Target: HNH domain-containing protein, from Bacteria (possibly one domain of it).

Target sequence: MSWAAWLRWVAEGARCPYCGLDGQPLENWRQMETEHIIPSKSWDLLNLTVACHVCNQAKRDWNPATRRRGYDPTTDMPAPPDEVTRQRLIDVTRQYVKQRLDTGLYTAEIHARMMAEGRAWQKC

Starting binder, an 85-residue minibinder: MSEKEFDEILGSLDISERSKKKIKKEYKGLIEALEFLGPDKISEETLLDYYAKQVGFDKEVDEEDLEDFKKVVKKVKKELRKESQ

Co-folded model of the target and the binder:
Amino acid sequence: MSWAAWLRWVAEGARCPYCGLDGQPLENWRQMETEHIIPSKSWDLLNLTVACHVCNQAKRDWNPATRRRGYDPTTDMPAPPDEVTRQRLIDVTRQYVKQRLDTGLYTAEIHARMMAEGRAWQKC
Amino acid sequence: MSEKEFDEILGSLDISERSKKKIKKEYKGLIEALEFLGPDKISEETLLDYYAKQVGFDKEVDEEDLEDFKKVVKKVKKELRKESQ
């Protein structure tokens, strides 16, 4: 499933779906991680995308289907999303992540990490 | 495509033993992705890019390794197209 998720992501433009960071440069590609849209640990392709490290950290276990952290299999969505639902959950997640990044907390952390490591993470 | 068929493809190509070993490790992921997505939906360029960037990160993939992988991709896509017709 890892190949399928990454190849689909490349075919979709190889950009972080949450912040738009271009993954085609190798330096940026190395910041990309497999992302579970619903934090259920499902490896179904429709529950997978690829996102940059910063957006993945801003999201972590936030569940776009319930709009709260975590996944409770007894009360939360029991099946992987279909294509339309997947895109809606991605769009919801994008807004959530943007709000967290715009509050400055993750931007300040990114900046401090960049200064310490000498890397450019400006687009996340 | 079965693992036996994939091994036959690797054995039929003029590629290094190093490449055969590296590429064989990727059999399941590569074939499952191409069968799921469709062999014509993902370009050779995209597959080479993924191999160089994701598979090669810790395994030191050089230009010769990429040329060997390219031969495998062409043959695999051709065989998968036959299976879908």

Nothing here was measured in a lab: the structures are computed, and each effect was called from how a structure prediction model scored the interface.

**Candidate 1: two charges on helix 4**

The edits were E to K at position 63 and K to E at position 78. Both sit on the binder's helix 4, and neither original side chain had a steady contact with the target.

Swapping these charges was predicted to leave a much weaker binder, so the starting design remained the working design. The model could not settle on a pose for the variant, and the contacts don't explain the drop.

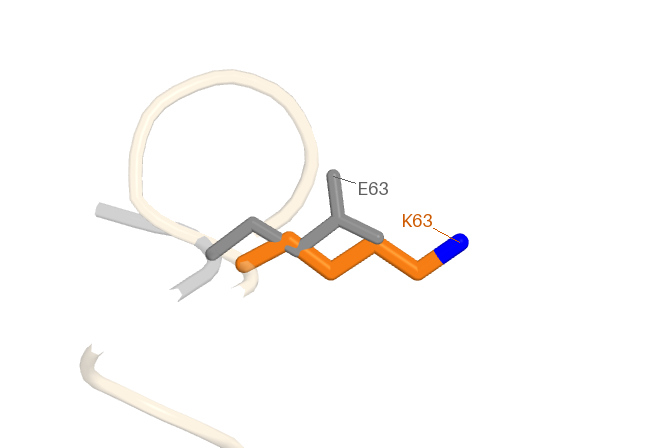
Close-up of E63K, with the old side chain in gray and the new one in orange; the target is colored blue, but none of its residues is close enough to be drawn. In every panel, a dashed line is a polar contact in that particular model; the text counts only contacts that most of the models share.

**Candidate 2: positions 26, 30 and 50**

This candidate combined E to F at 26, L to G at 30 and Y to V at 50. On helix 2, E26 hydrogen-bonded to the target's W3 and lay against it, and L30 touched W3 too. On helix 3, Y50 sat among the target's W3, W6, L7 and W29.

The complex with this variant was predicted to bind far less tightly than the working design, which stayed as it was. No reliable new contacts emerged. A likely factor is lost packing, since glycine and valine offer much less surface than leucine and tyrosine.

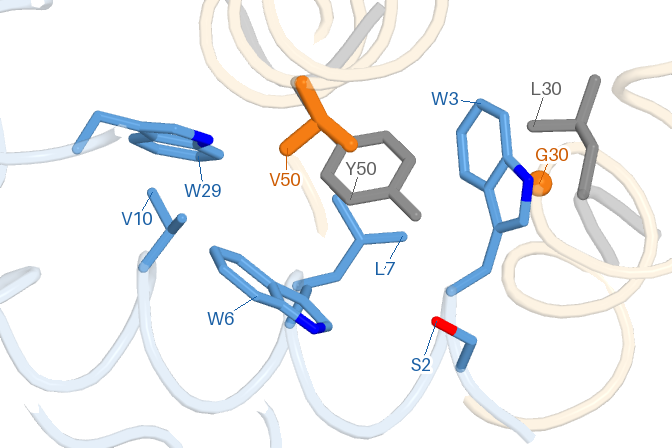
Close-up of Y50V and L30G, laid onto the earlier pose, near target residues W3, W6, L7 and W29.

**Candidate 3: positions 26, 33 and 57**

Here E became N at 26, A became S at 33, and F became Y at 57. E26 held its hydrogen bond to the target's W3, A33 on helix 2 rested against W3 and A4, and F57 on helix 3 lay against R30.

The variant's predicted affinity sank well below that of the working design, and none of the edits was kept. The modelled pose was too uncertain to show what replaced the old contacts, or which of these modest-looking edits mattered.

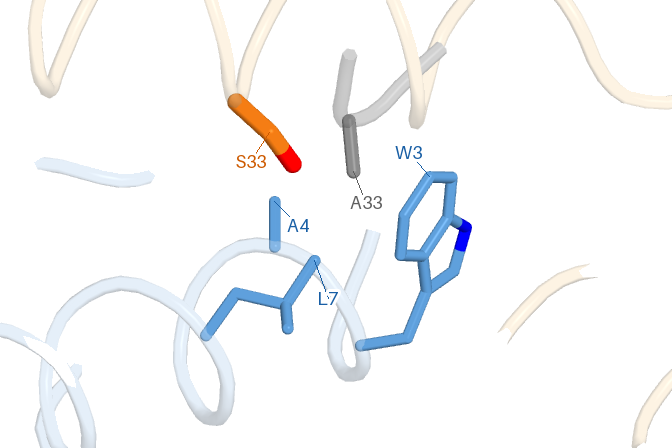
Close-up of A33S, near target residues W3, A4 and L7.

**Candidate 4: positions 29, 53 and 55**

The edits were G to L at 29, K to Y at 53 and V to M at 55. G29, on helix 2, only grazed the target's W3. On helix 3, K53 hydrogen-bonded to the backbone of Q24 and covered L26 and W29, while V55 touched W3.

Introduced into the working design, the trio was predicted to produce a large loss in binding, and it was dropped. The new side chains had no dependable placement. One plausible contributor is the loss of lysine's positive charge at 53.

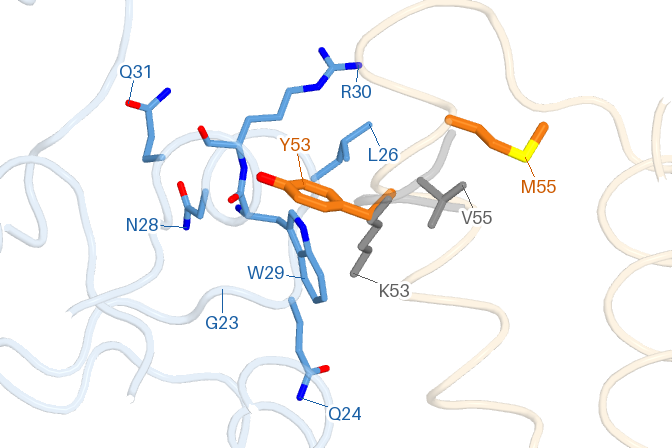
Close-up of K53Y and V55M, laid onto the earlier pose, near target residues Q24, L26, W29 and R30.

**Candidate 5: positions 37, 50 and 53**

This set was L to F at 37, Y to W at 50 and K to R at 53. L37, on helix 2, made only light contact with the target's A4, L7, R8 and L45. Y50 filled its place among W3, W6, L7 and W29, and K53 still reached the backbone of Q24.

These edits were predicted to leave a much weaker binder, so the working design did not change. The interface could not be modelled with confidence. Two of the three side chains grew bulkier rings, which may have crowded the contact.

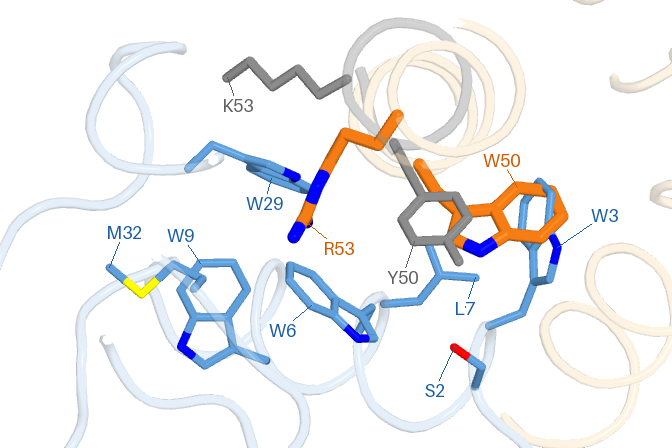
Close-up of Y50W and K53R, laid onto the earlier pose, near target residues W3, W6, L7 and W29.

**Candidate 6: positions 29, 37 and 53**

G became D at 29, L became P at 37, and K became E at 53. The old residues were the same light touches at 29 and 37, plus K53 with its hydrogen bond to the backbone of the target's Q24 and its cover over L26 and W29.

The complex was predicted to bind far less tightly than the working design, which carried on unchanged. No trustworthy pose came back. Proline tends to disrupt helices, so placing one within helix 2 probably hurt, though the other edits may have contributed.

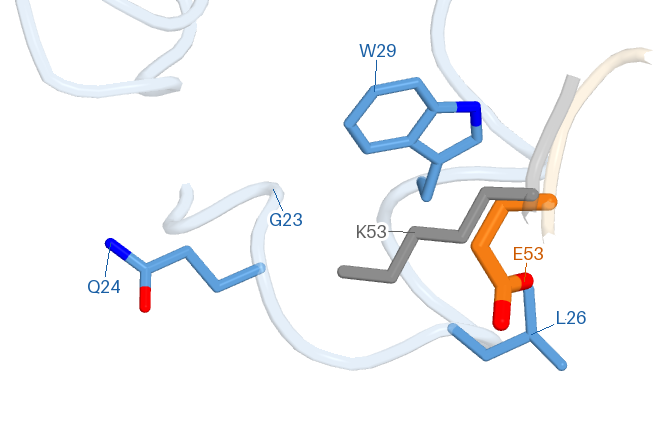
Close-up of K53E, laid onto the earlier pose, near target residues G23, Q24, L26 and W29.

**Candidate 7: positions 36 and 50**

The edits were F to L at 36 and Y to F at 50. F36, on helix 2, lay against the target's L45. Y50 was in its usual place beside W3, W6, L7 and W29.

The variant's affinity was predicted to rise far above that of the working design, and both edits were carried forward. L36 kept the contact with L45. F50 kept all four of tyrosine's partners and added M1, which the binder's Q54 also reached, while L47 let go of W3. Losing tyrosine's polar hydroxyl probably suits these largely nonpolar surroundings, although the two edits were not tested apart.

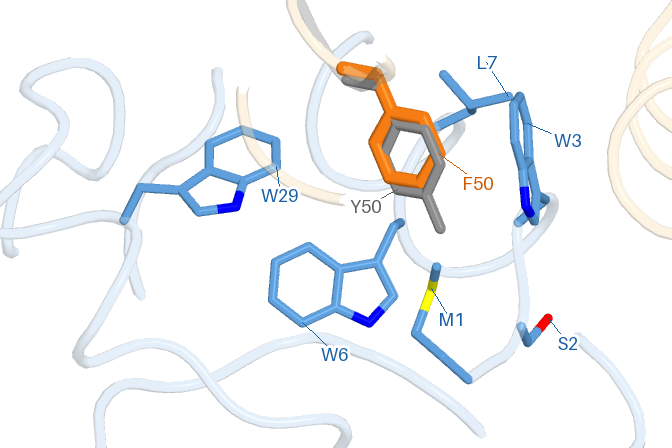
Close-up of Y50F, near target residues M1, W3, W6, L7 and W29.

**Candidate 8: positions 36 and 47**

Next came L to E at 36 and L to A at 47. The new L36 rested on the target's L45, and L47, on helix 3, on L7.

Introduced into the working design, the pair was predicted to produce a large loss in binding, and L36 and L47 stayed. The variant gave no clear pose. Glutamate puts a charge where leucine had met leucine, a probable handicap.

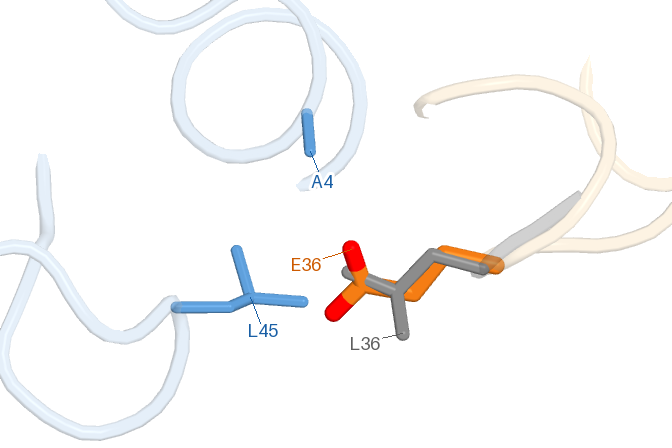
Close-up of L36E, laid onto the earlier pose, near target residues A4 and L45.

**Candidate 9: positions 50, 52 and 54**

This one put Y back at 50, in place of F, with A to S at 52 and Q to H at 54, all on helix 3. F50 touched the target's M1, W3, W6, L7 and W29. A52 had no steady contact. Q54 lay against M1 and W6 and hydrogen-bonded to W29.

The edits were predicted to leave a much weaker binder, and F50 and Q54 were retained. This time the contacts could be read: Y50 and H54 both lost M1, and H54 touched W29 without the hydrogen bond. Those losses may account for the drop, but they can't be divided between the edits.

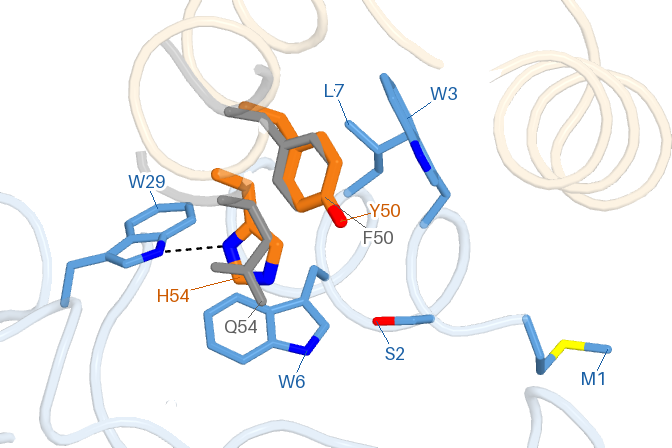
Close-up of F50Y and Q54H, near target residues M1, W3, W6, L7 and W29.

**Candidate 10: positions 36, 50 and 54**

L became Y at 36, F became W at 50, and Q became L at 54. The old side chains touched the target's L45 (from L36), the M1, W3, W6, L7 and W29 cluster (from F50), and M1, W6 and W29 (from Q54, with its hydrogen bond to W29).

The complex was predicted to bind far less tightly than the working design, which was left alone. The replacements could not be placed reliably. Leucine's side chain cannot hydrogen-bond, so the link from 54 to W29 would be lost.

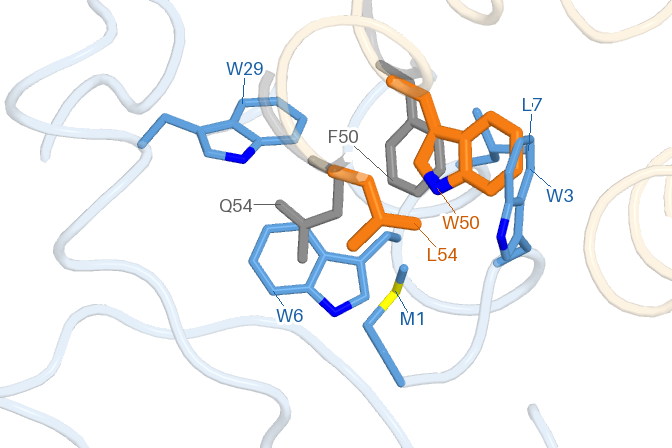
Close-up of F50W and Q54L, laid onto the earlier pose, near target residues M1, W3, W6, L7 and W29.

**Candidate 11: positions 51 and 54**

The edits were Y to W at 51 and Q to F at 54. Y51, on helix 3, brushed the target's W3, while Q54 had its contacts with M1 and W6 and its hydrogen bond to W29.

The variant's predicted affinity sank far below the working design's, so neither edit was adopted. Its pose was unclear. As with leucine, phenylalanine's side chain offers no hydrogen bond at 54, which may be part of the cost.

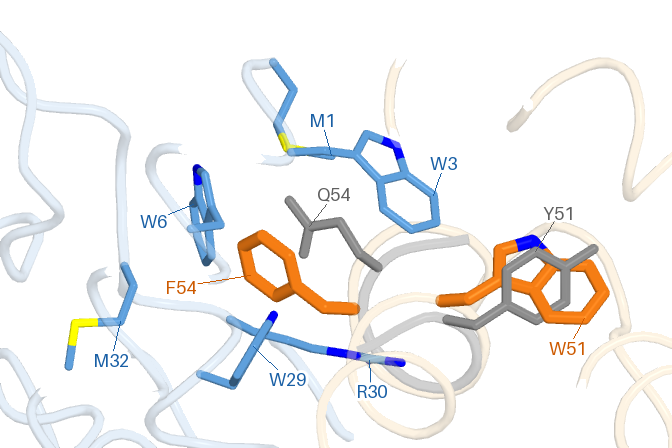
Close-up of Q54F and Y51W, laid onto the earlier pose, near target residues M1, W3, W6 and W29.

**Candidate 12: positions 26, 37 and 50**

E became D at 26, L became F at 37, and F became K at 50. E26 hydrogen-bonded to the target's W3, L37 now sat against A4, and F50 occupied its cluster of M1, W3, W6, L7 and W29.

Introduced into the working design, these edits were predicted to produce a large loss in binding, and they went no further. No new contacts could be assigned with confidence. Lysine's charge is a likely misfit among so many nonpolar side chains.

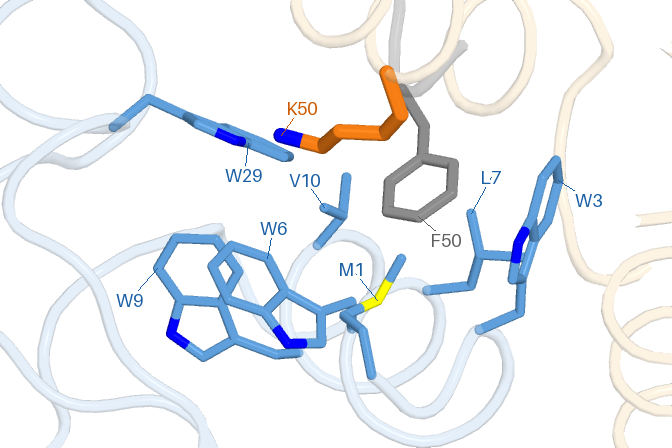
Close-up of F50K, laid onto the earlier pose, near target residues M1, W3, W6, L7 and W29.

**Candidate 13: positions 26, 41 and 53**

This set was E to H at 26, K to F at 41 and K to R at 53. E26 had its hydrogen bond to the target's W3. K41, in the loop after helix 2, had no steady contact. K53 bonded to the backbone of Q24 and covered L26 and W29.

The edits were predicted to leave a stronger binder, a plain gain, and all three were carried forward. H26 still lay against W3 without the hydrogen bond, and R53 kept its bond to Q24 and its contact with W29 but not L26. T46 lost V10. The clearest addition was F41 against A11, a nonpolar contact that may have helped.

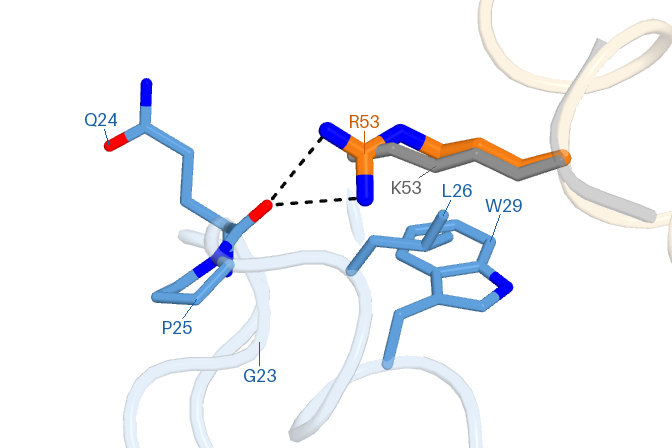
Close-up of K53R, near target residues G23, Q24, L26 and W29.

**Candidate 14: positions 29, 37 and 41**

The edits were G to L at 29, L to V at 37 and F to H at 41. G29 grazed the target's W3, L37 touched A4, and the newly added F41 touched A11.

The complex was predicted to bind far less tightly than the working design, which kept its G29, L37 and F41. The model gave no firm pose. Histidine is more polar than phenylalanine, perhaps a poorer match for A11.

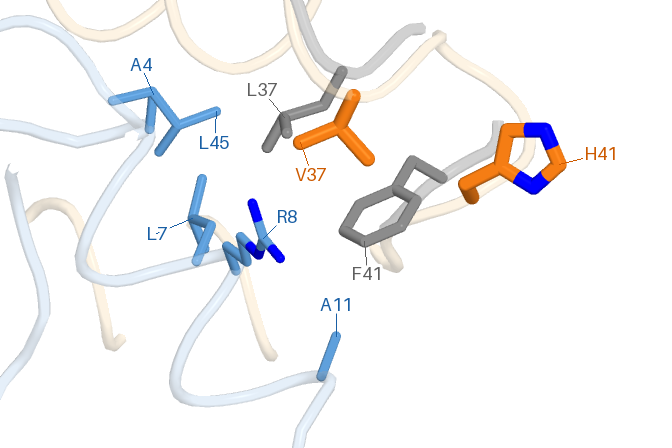
Close-up of L37V and F41H, laid onto the earlier pose, near target residues A4, L7, R8 and A11.

**Candidate 15: positions 36, 37 and 50**

L became Q at 36, L became F at 37, and F became W at 50. The old residues met the target's L45, A4, and the cluster of M1, W3, W6, L7 and W29, respectively.

The variant's predicted affinity sank far below the working design's, and nothing was carried over. The new contacts remained unresolved. Tryptophan is larger than phenylalanine and may not fit at 50, but the polar glutamine at 36 could matter as well.

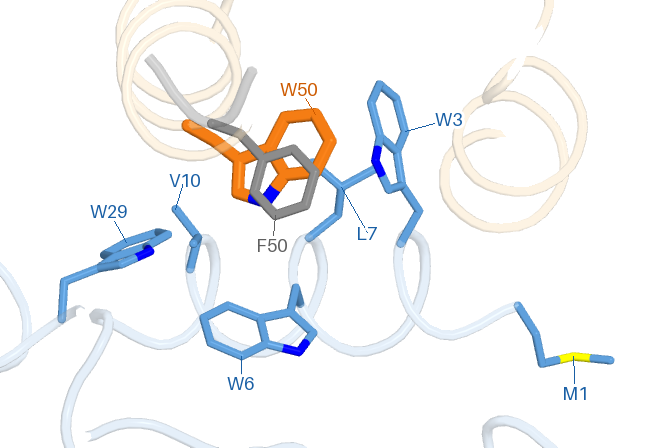
Close-up of F50W, near target residues M1, W3, W6, L7 and W29.

**Candidate 16: positions 42, 57 and 67**

The edits were I to V at 42, F to E at 57 and E to K at 67. I42, in the loop before helix 3, touched the target's L7. F57 lay against R30. E67, on helix 4, had no steady contact.

Introduced into the working design, the trio was predicted to produce a plain gain in binding, and it was carried forward. V42 kept L7, and K67 still touched nothing steadily. E57 stayed against R30 and added a salt bridge, a natural pairing of opposite charges that probably helped. Elsewhere, F41 gained R8, and R53 gained a hydrogen bond to the backbone of G23.

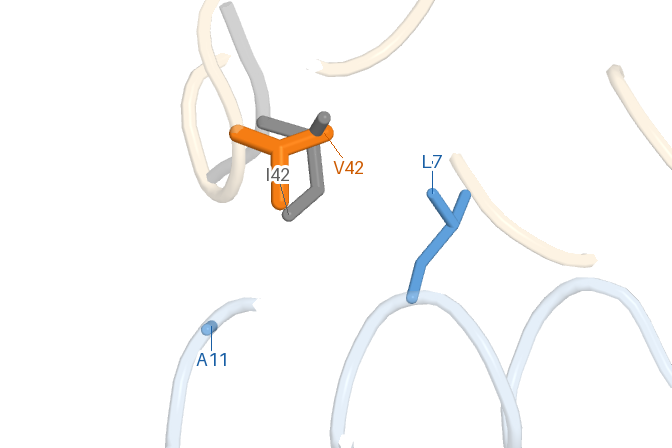
Close-up of I42V, near target residues L7 and A11.

**Candidate 17: positions 30, 47 and 51**

L became Q at 30, L became I at 47, and Y became L at 51. L30 lay against the target's W3, L47 against L7, and Y51 only skimmed W3.

These edits were predicted to leave a much weaker binder, so the working design held. No dependable pose was found. Glutamine is more polar than leucine, a possible drawback against W3.

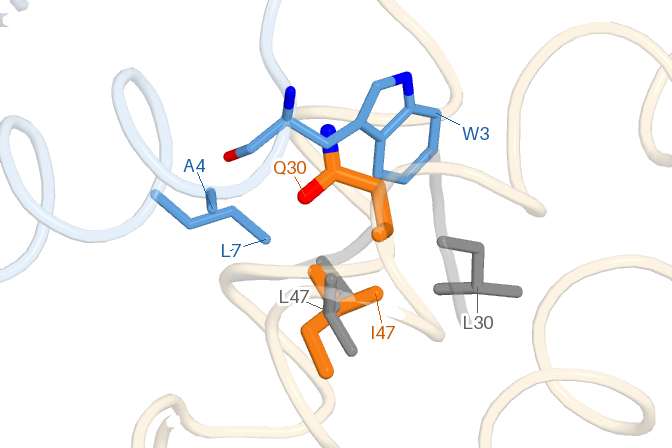
Close-up of L30Q and L47I, laid onto the earlier pose, near target residues W3, A4 and L7.

**Candidate 18: positions 33, 37 and 50**

The edits were A to K at 33, L to Y at 37 and F to V at 50. A33 fitted against the target's W3 and A4, L37 against A4, and F50 against M1, W3, W6, L7 and W29.

The complex was predicted to bind far less tightly than the working design. The variant's contacts could not be pinned down. Valine is smaller than phenylalanine and has no ring, so it probably fills less of the space at 50.

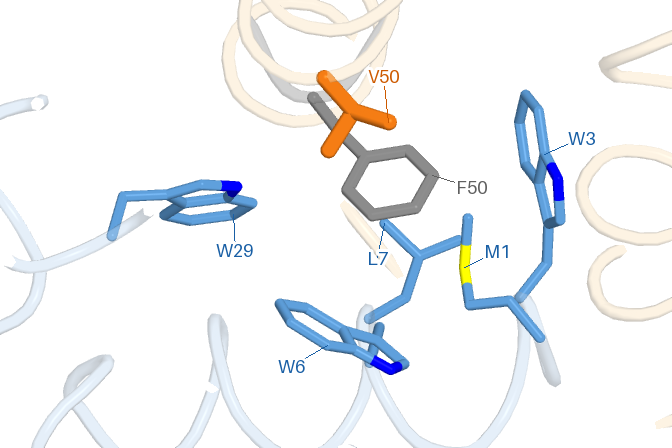
Close-up of F50V, laid onto the earlier pose, near target residues M1, W3, W6, L7 and W29.

**The best design and what this target wants**

The overall best is the design that came out of candidate 16, predicted to bind far more tightly than the start. It carries E26H, F36L, K41F, I42V, Y50F, K53R, F57E and E67K.

Final binder: MSEKEFDEILGSLDISERSKKKIKKHYKGLIEALELLGPDFVSEETLLDFYARQVGEDKEVDEEDLKDFKKVVKKVKKELRKESQ

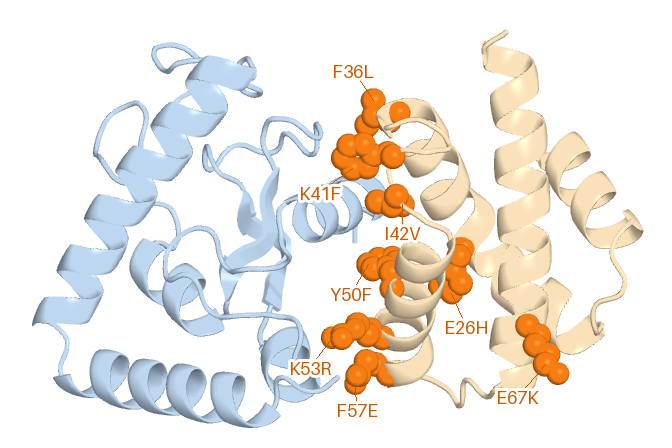
The whole final complex, with the target in pale blue, the binder in pale orange, and the side chains that differ from the start as orange spheres.

The predictions favor a nonpolar binder face against the target's tryptophans, with charge kept to the edges. Position 50 is the center, and phenylalanine is the best choice seen: tyrosine, tryptophan, valine and lysine all appeared in weaker candidates, though always alongside other edits. Around it, leucines at 30, 36, 37 and 47 and a small alanine at 33 are worth keeping, since no replacement for them in the final design was part of a gain.

At 53, a positive side chain that reaches the target's loop backbone looks best. Arginine appeared in both a losing and a winning set, so its partners matter, while tyrosine and glutamate appeared only in losing ones. Glutamine at 54 is worth holding, as histidine, leucine and phenylalanine all came with losses. At 57, glutamate suits the target's R30. At 41, phenylalanine finds nonpolar contact that lysine lacked.

Position 26 is less settled: histidine came with a gain despite losing a hydrogen bond, while phenylalanine, asparagine and aspartate came with losses. The main things to avoid are charge or lost bulk in the nonpolar center, and proline within helix 2. Because every candidate combined edits, these remain leanings, not proven rules.